# A minibinder against the tryptophan face of an SMI1/KNR4 protein

A tryptophan on a target loop, close to a second one on the neighbouring helix, offered a broad aromatic surface flanked by charged side chains. The target was an SMI1/KNR4 family protein from Actinomycetes, and the binder was a 68-residue minibinder. All structures and binding effects here were model predictions, and experiments might show otherwise.

Target sequence: MNKANYSERLAPAGLIFLGLMGRESPLVPPTLAALAPGYPPESGAWPRAVVGTDVPDFIAIANAGWFEISLRGGLVVDDREFLVAVEISEGDWWWAHVKLAECWDMMGAGSAAALGTGFGVPDFAMLSLAGDVIVCGTAGGDMIGAVVVNKFHDLTGLRELADWKAGWPGTPQQERHAARRWLESIDH

Starting binder sequence: MKFSKRKFRQVIESIIFYIFKAVKEKIPLTNSIFRFVASLDPEEQIEYLSQFSDEELAELLEEIIELF

The binder's first helix lay across the target's Trp164 and Trp168. Its N-terminal end reached target Phe119 and Asp123, while a later loop met target Pro169. Each step edited the running best, initially the starting design, and was compared with it.

## The N-terminus and the first helix

Step 1 combined Ser4His, Arg9Lys and Ile16Lys. Ser4 had rested on target Phe119 and hydrogen-bonded to Asp123, Arg9 had no steady partner, and Ile16 had lain against both target Trp164 and Trp168. The variant was predicted to bind far worse and had no reliable placement. Putting a charge in a hydrophobic contact was a plausible cause, though the edits were not separated.

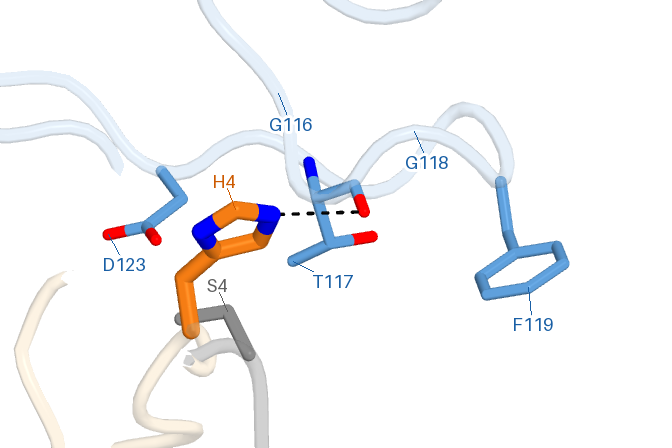
Ser4His near target Phe119 and Asp123, with the old side chain gray, the new one orange and target residues blue. In every panel, a dashed line is a polar contact in that particular model; the text goes by what most predictions agree on, which may be fewer bonds.

Step 2 paired Lys5Gln with Arg6Thr. Lys5 had made no lasting contact, whereas Arg6 had leaned on target Trp93 and held Asp123 through a salt bridge and a backbone hydrogen bond. Predicted affinity fell sharply. Gln5 met target Phe119, but Thr6 only grazed Trp93, Thr117 and Asp123, suggesting that arginine's reach and charge were missed.

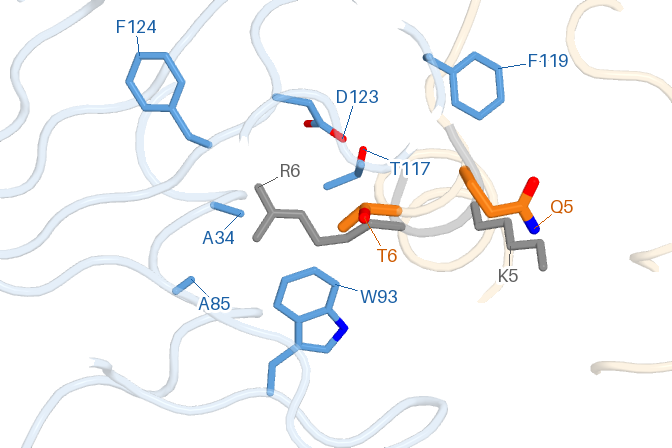
Arg6Thr and Lys5Gln with target Trp93, Phe119 and Asp123.

Step 3 introduced Ser4Thr, Gln10Glu and Gln45Ile. Ser4 had contacted target Phe119 and Asp123, Gln10 had sat against Leu35, and Gln45 had brushed Trp168. Predicted affinity dropped steeply, and no dependable pose emerged. A charge beside the target's leucine may have been costly, but either other edit could have contributed.

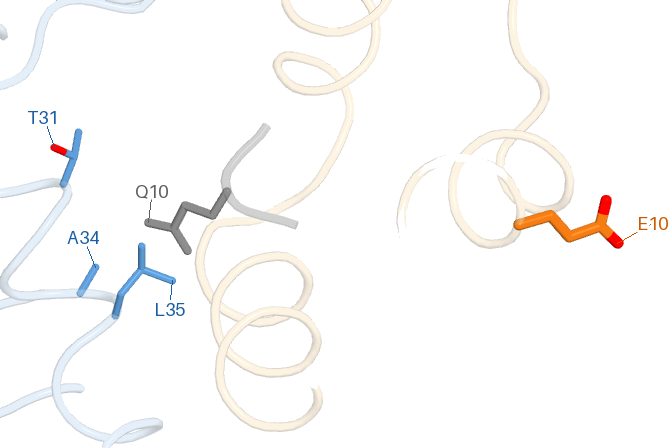
Gln10Glu beside target Thr31, Ala34 and Leu35.

## The helix face over Trp164 and Trp168

Step 4 brought Glu13Lys, Ile16Ser and Tyr18Phe. Glu13 had formed a salt bridge with target Lys165 and touched Trp168, while lying near the like-charged Glu175. Ile16 had covered the tryptophan pair, and Tyr18 had hydrogen-bonded to target Tyr39. This design was predicted to bind much worse, with its position unresolved. A reversed charge, a smaller side chain and a missing hydroxyl could each have mattered.

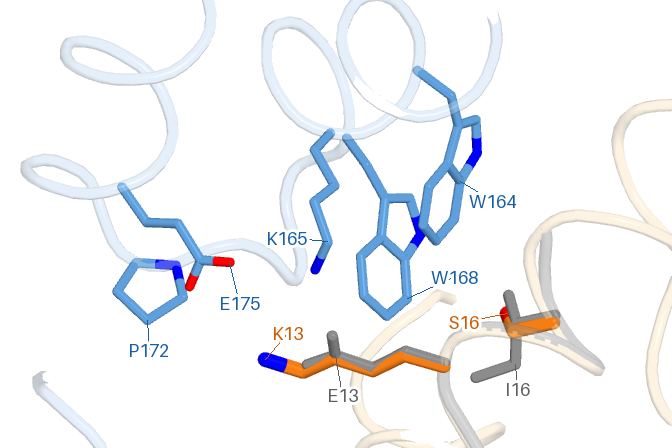
Glu13Lys and Ile16Ser with target Trp164, Lys165, Trp168 and Glu175.

Step 5 made Glu13Leu alone, replacing the partner of target Lys165 and Trp168. Predicted affinity again fell a long way, and the binder could not be placed with confidence. Leucine can suit an aromatic surface but cannot form a salt bridge, so the pairing with Lys165 probably outweighed any repulsion from Glu175.

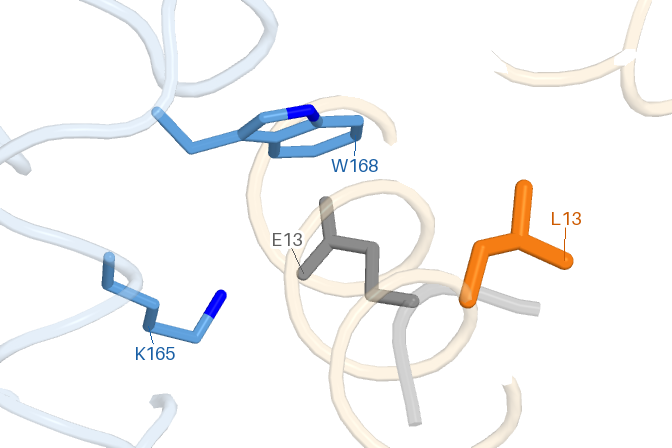
Glu13Leu next to target Lys165 and Trp168.

Step 6 joined Phe17Gln to Lys21Arg. Phe17 had nestled among target Glu160, Leu161 and Trp164, and Lys21 had formed a salt bridge with Glu160. The result was predicted to bind far worse and lacked a trustworthy pose. Since arginine kept the positive charge, the lost aromatic ring was the likelier cause.

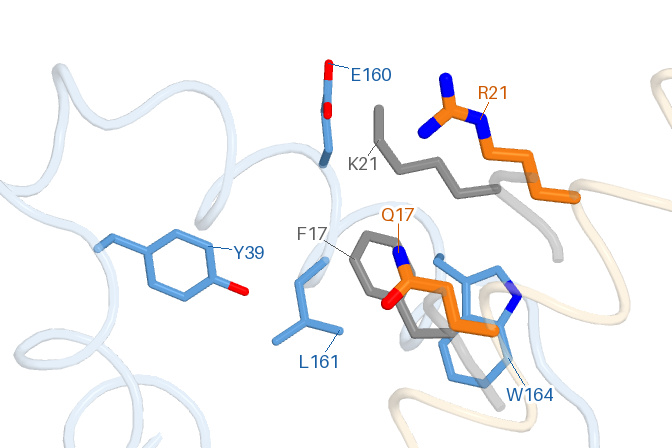
Phe17Gln and Lys21Arg with target Glu160, Leu161 and Trp164.

Step 7 tried Gln10Gly and Phe20Tyr, at residues that had rested on target Leu35 and Trp164, respectively. Predicted affinity fell. The binder shifted, its Lys7 meeting target Asp123. Tyr20 stayed on Trp164, while Gly10 scarcely reached Leu35. Glycine may have both thinned that contact and loosened the helix.

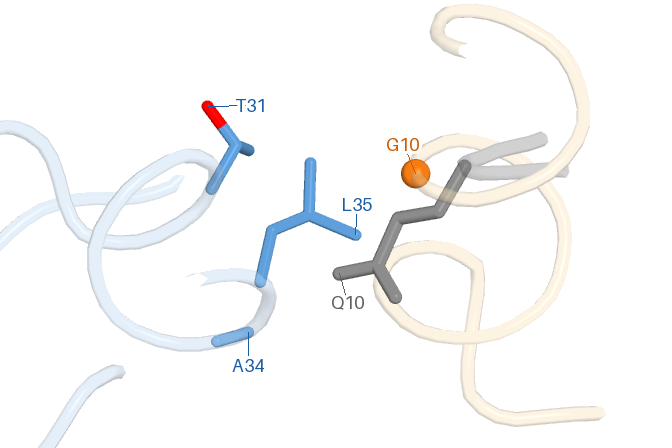
Gln10Gly beside target Ala34 and Leu35.

## The Pro169 loop and the neighbouring helix contacts

Step 8 made the single edit Pro42Gly, in a binder loop where the proline had pressed against target Trp168 and Pro169. The variant was predicted to bind better and became the running best. Gly42 only skimmed the target, but binder Asp41 now lay against Pro169, and binder Gln45 hydrogen-bonded to Trp168. Ser4 lost its hydrogen bond to target Asp123. Removing the rigid ring probably let neighbouring residues settle closer.

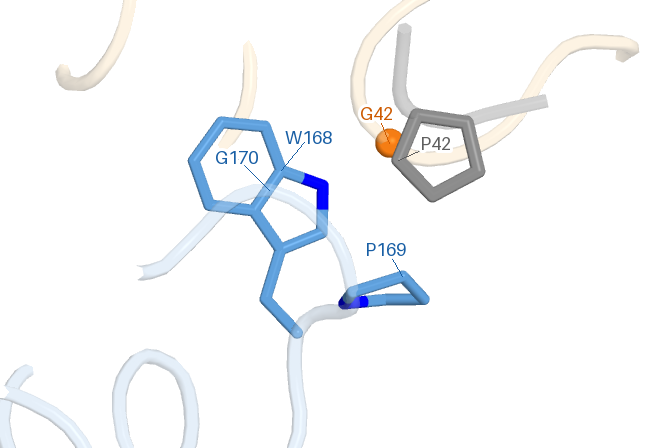
Pro42Gly with target Trp168, Pro169 and Gly170.

Step 9 combined Phe3Trp, Phe20Tyr and Glu43Asn. Phe3 had brushed target Phe119, Phe20 had lain on Trp164, and Glu43 had grazed Gly170. Predicted affinity rose, and all three edits were carried forward. Each new residue kept much the same contact, and binder Met1 gained one with target Val121. The contacts did not clearly explain the gain. Phe20Tyr had also appeared in step 7, so its own effect remained uncertain.

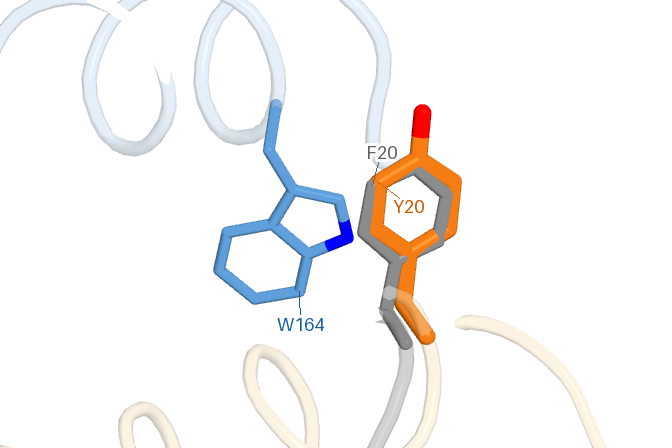
Phe20Tyr against target Trp164.

Step 10 introduced Arg6Tyr, Glu13Phe and Asp41Val. In the running best, Arg6 had touched target Trp93, Glu13 had engaged Lys165 and Trp168, and Asp41 had met Pro169. The design was predicted to bind far worse, and no convincing arrangement was found. Losing the salt bridge might have sufficed, as step 5 suggested, leaving the other edits hard to judge.

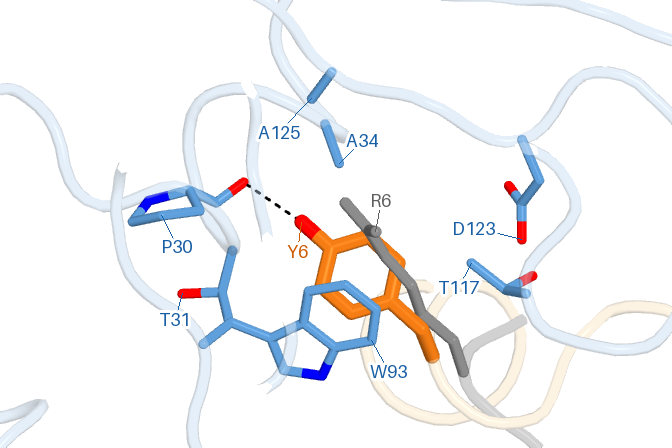
Arg6Tyr among target Trp93, Thr117 and Asp123.

Step 11 paired Asp41Val with Ile46Thr. Asp41 had rested on target Pro169, and Ile46, in the binder's third helix, on Trp168. Predicted affinity fell heavily, with no secure pose. Threonine offered the tryptophan less hydrophobic surface, and valine may have disturbed the binder's loop, but the two effects could not be told apart.

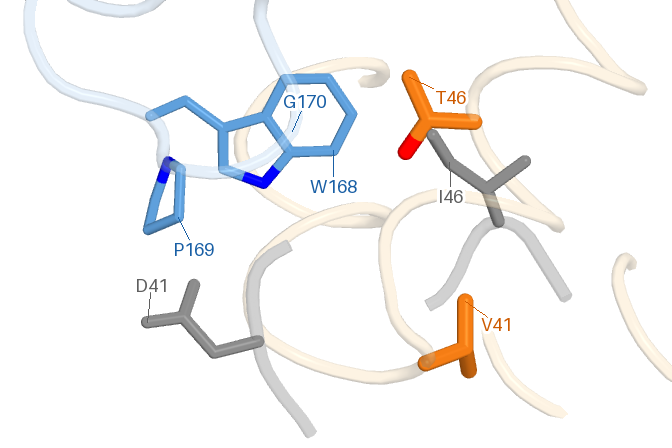
Asp41Val and Ile46Thr with target Trp168 and Pro169.

Step 12 made only Phe17Ala, removing the ring that had sat among target Glu160, Leu161 and Trp164. This variant was predicted to bind much worse and had no well-defined placement. A methyl group presumably could not fill the space, which supported the reading of step 6.

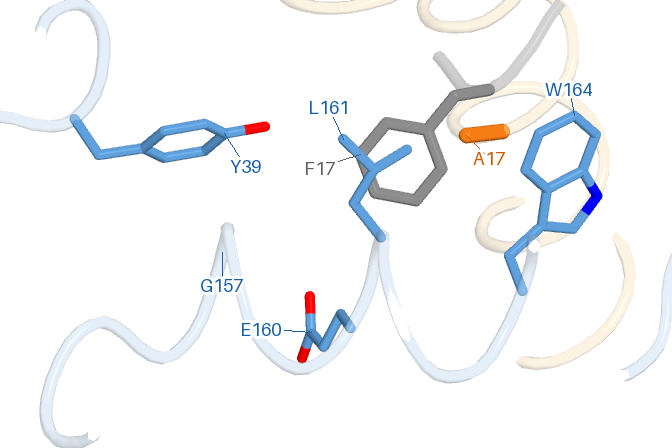
Phe17Ala with target Glu160, Leu161 and Trp164.

Step 13 combined Ser32Pro with Gly42Pro. Ser32, in the binder's second helix, had no steady target contact, and Gly42 had skimmed target Trp168, Pro169 and Gly170. Predicted affinity declined. Pro32 found no partner, and Pro42 regained its old packing, while the Asp41 contact and Gln45 hydrogen bond vanished. This mirrored step 8, although Pro32 might also have strained its helix.

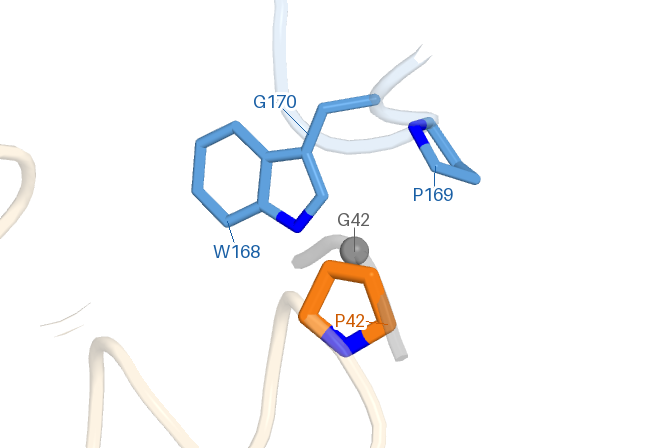
Gly42Pro with target Trp168, Pro169 and Gly170.

Step 14 brought Ser4Asp, Glu13Gln and Ile46Tyr. Ser4 had sat by target Phe119 and Asp123, Glu13 had paired with Lys165, and Ile46 had covered Trp168. The variant was predicted to bind far worse, and its pose was uncertain. Glutamine kept glutamate's shape without its charge, again implicating the salt bridge, though an acid near Asp123 or crowding at Trp168 could also have hurt.

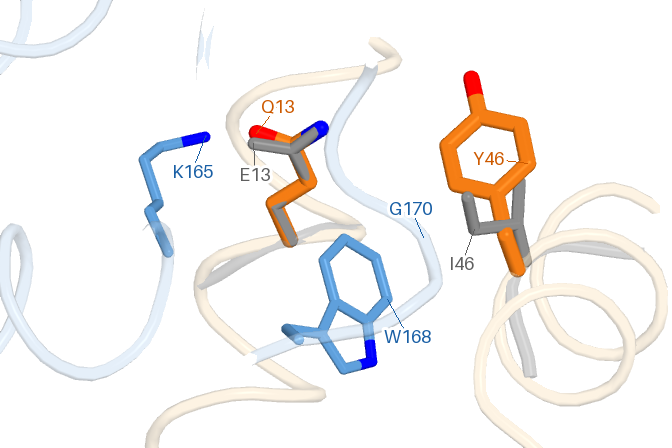
Glu13Gln and Ile46Tyr with target Lys165 and Trp168.

## The N-terminal rim and the Leu35 side

Step 15 made Lys2Glu, at a residue with no lasting target contact. Predicted affinity was essentially unchanged, and the running best stayed. Glu2 touched target Phe119, while binder Met1 left Val121. This edge apparently tolerated either charge.

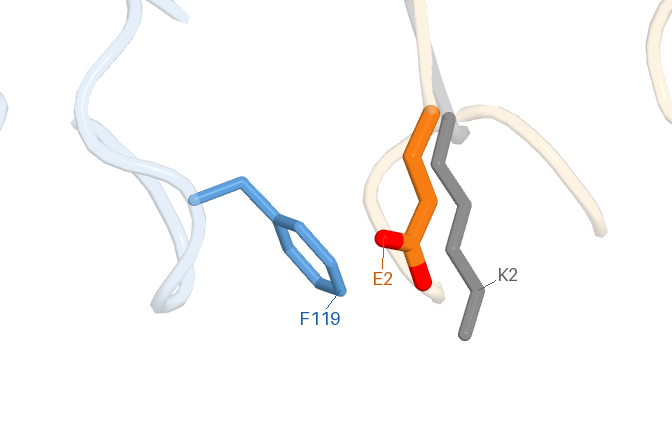
Lys2Glu near target Phe119.

Step 16 made Lys5Arg, where the lysine had by then formed a salt bridge with target Glu90. The variant was predicted to bind about as well and was not kept. Arg5 only brushed target Glu87 and Glu90, and Met1 again left Val121. That peripheral salt bridge probably contributed little.

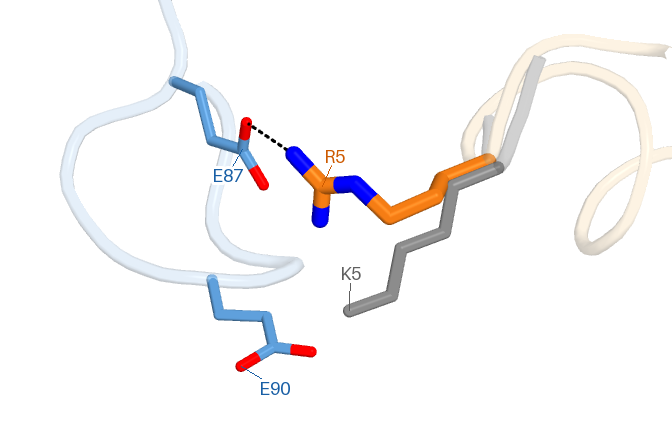
Lys5Arg near target Glu87 and Glu90.

Step 17 paired Lys7Arg with Ser14Leu, both at first-helix positions without a steady partner. Predicted affinity rose, making this the running best. Arg7 grazed target Leu35, while Leu14 packed against Leu35 and Leu161. Binder Glu13 also reached target Trp164, Ser4 met Thr117, and Met1 lost Val121. Leucine bridging two hydrophobic side chains was the likelier source of the gain, though it was never tried alone.

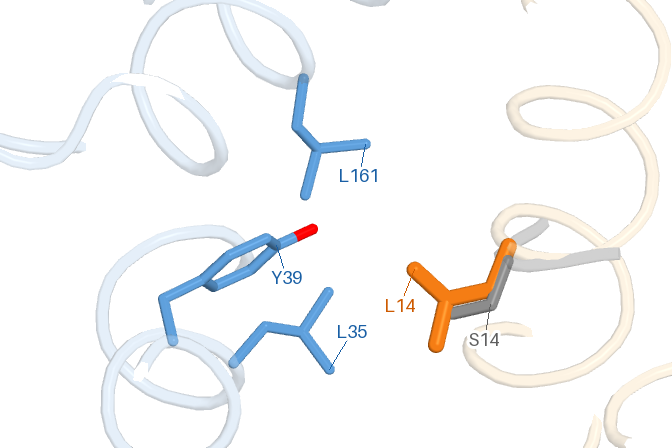
Ser14Leu with target Leu35, Tyr39 and Leu161.

Step 18 combined Glu13Met and Phe17Leu. Glu13 had contacted target Lys165 and the tryptophan pair, and Phe17 had lain among Glu160, Leu161 and Trp164. The design was predicted to bind far worse and could not be reliably positioned. Hydrophobic replacements apparently could not stand in for the charge and the ring together.

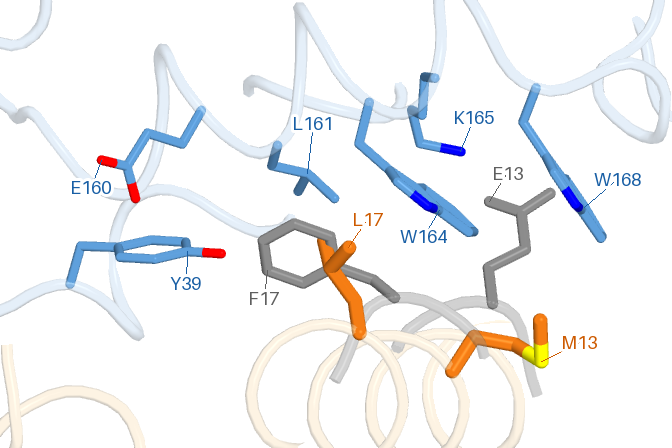
Glu13Met and Phe17Leu with target Leu161, Trp164, Lys165 and Trp168.

## The whole interface

The best design overall came from step 17 and carried Phe3Trp, Lys7Arg, Ser14Leu, Phe20Tyr, Pro42Gly and Glu43Asn. It was predicted to bind far better than the start, with a confidently modelled interface.

Final binder sequence: MKWSKRRFRQVIELIIFYIYKAVKEKIPLTNSIFRFVASLDGNEQIEYLSQFSDEELAELLEEIIELF

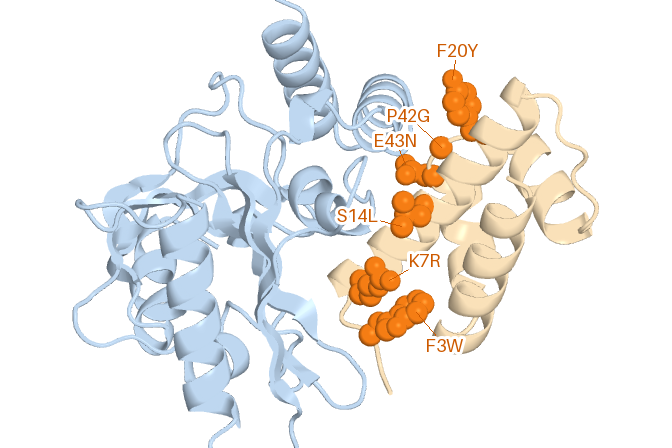
The final complex, with the target pale blue, the binder pale orange and side chains that differ from the start as orange spheres.

The predictions favored a binder helix with glutamate at position 13, paired with target Lys165, and phenylalanine at 17, against target Leu161 and Trp164. Every design that replaced either lost much predicted affinity. They also favored a small, flexible glycine at 42, which appeared to let binder Asp41 and Gln45 engage target Pro169 and Trp168.

With less certainty, because these positions changed only alongside others, the predictions favored leucine at 14 between target Leu35 and Leu161, isoleucine at 16 and 46 against the tryptophan face, and arginine at 6 beside target Trp93. Designs also fared best with an aromatic ring at 20 on target Trp164 and with Lys21 opposite target Glu160. What the predictions argued against was removing the negative charge at 13, shrinking the ring at 17, placing proline at 42 and, more tentatively, putting polar side chains where isoleucines covered the target's tryptophans.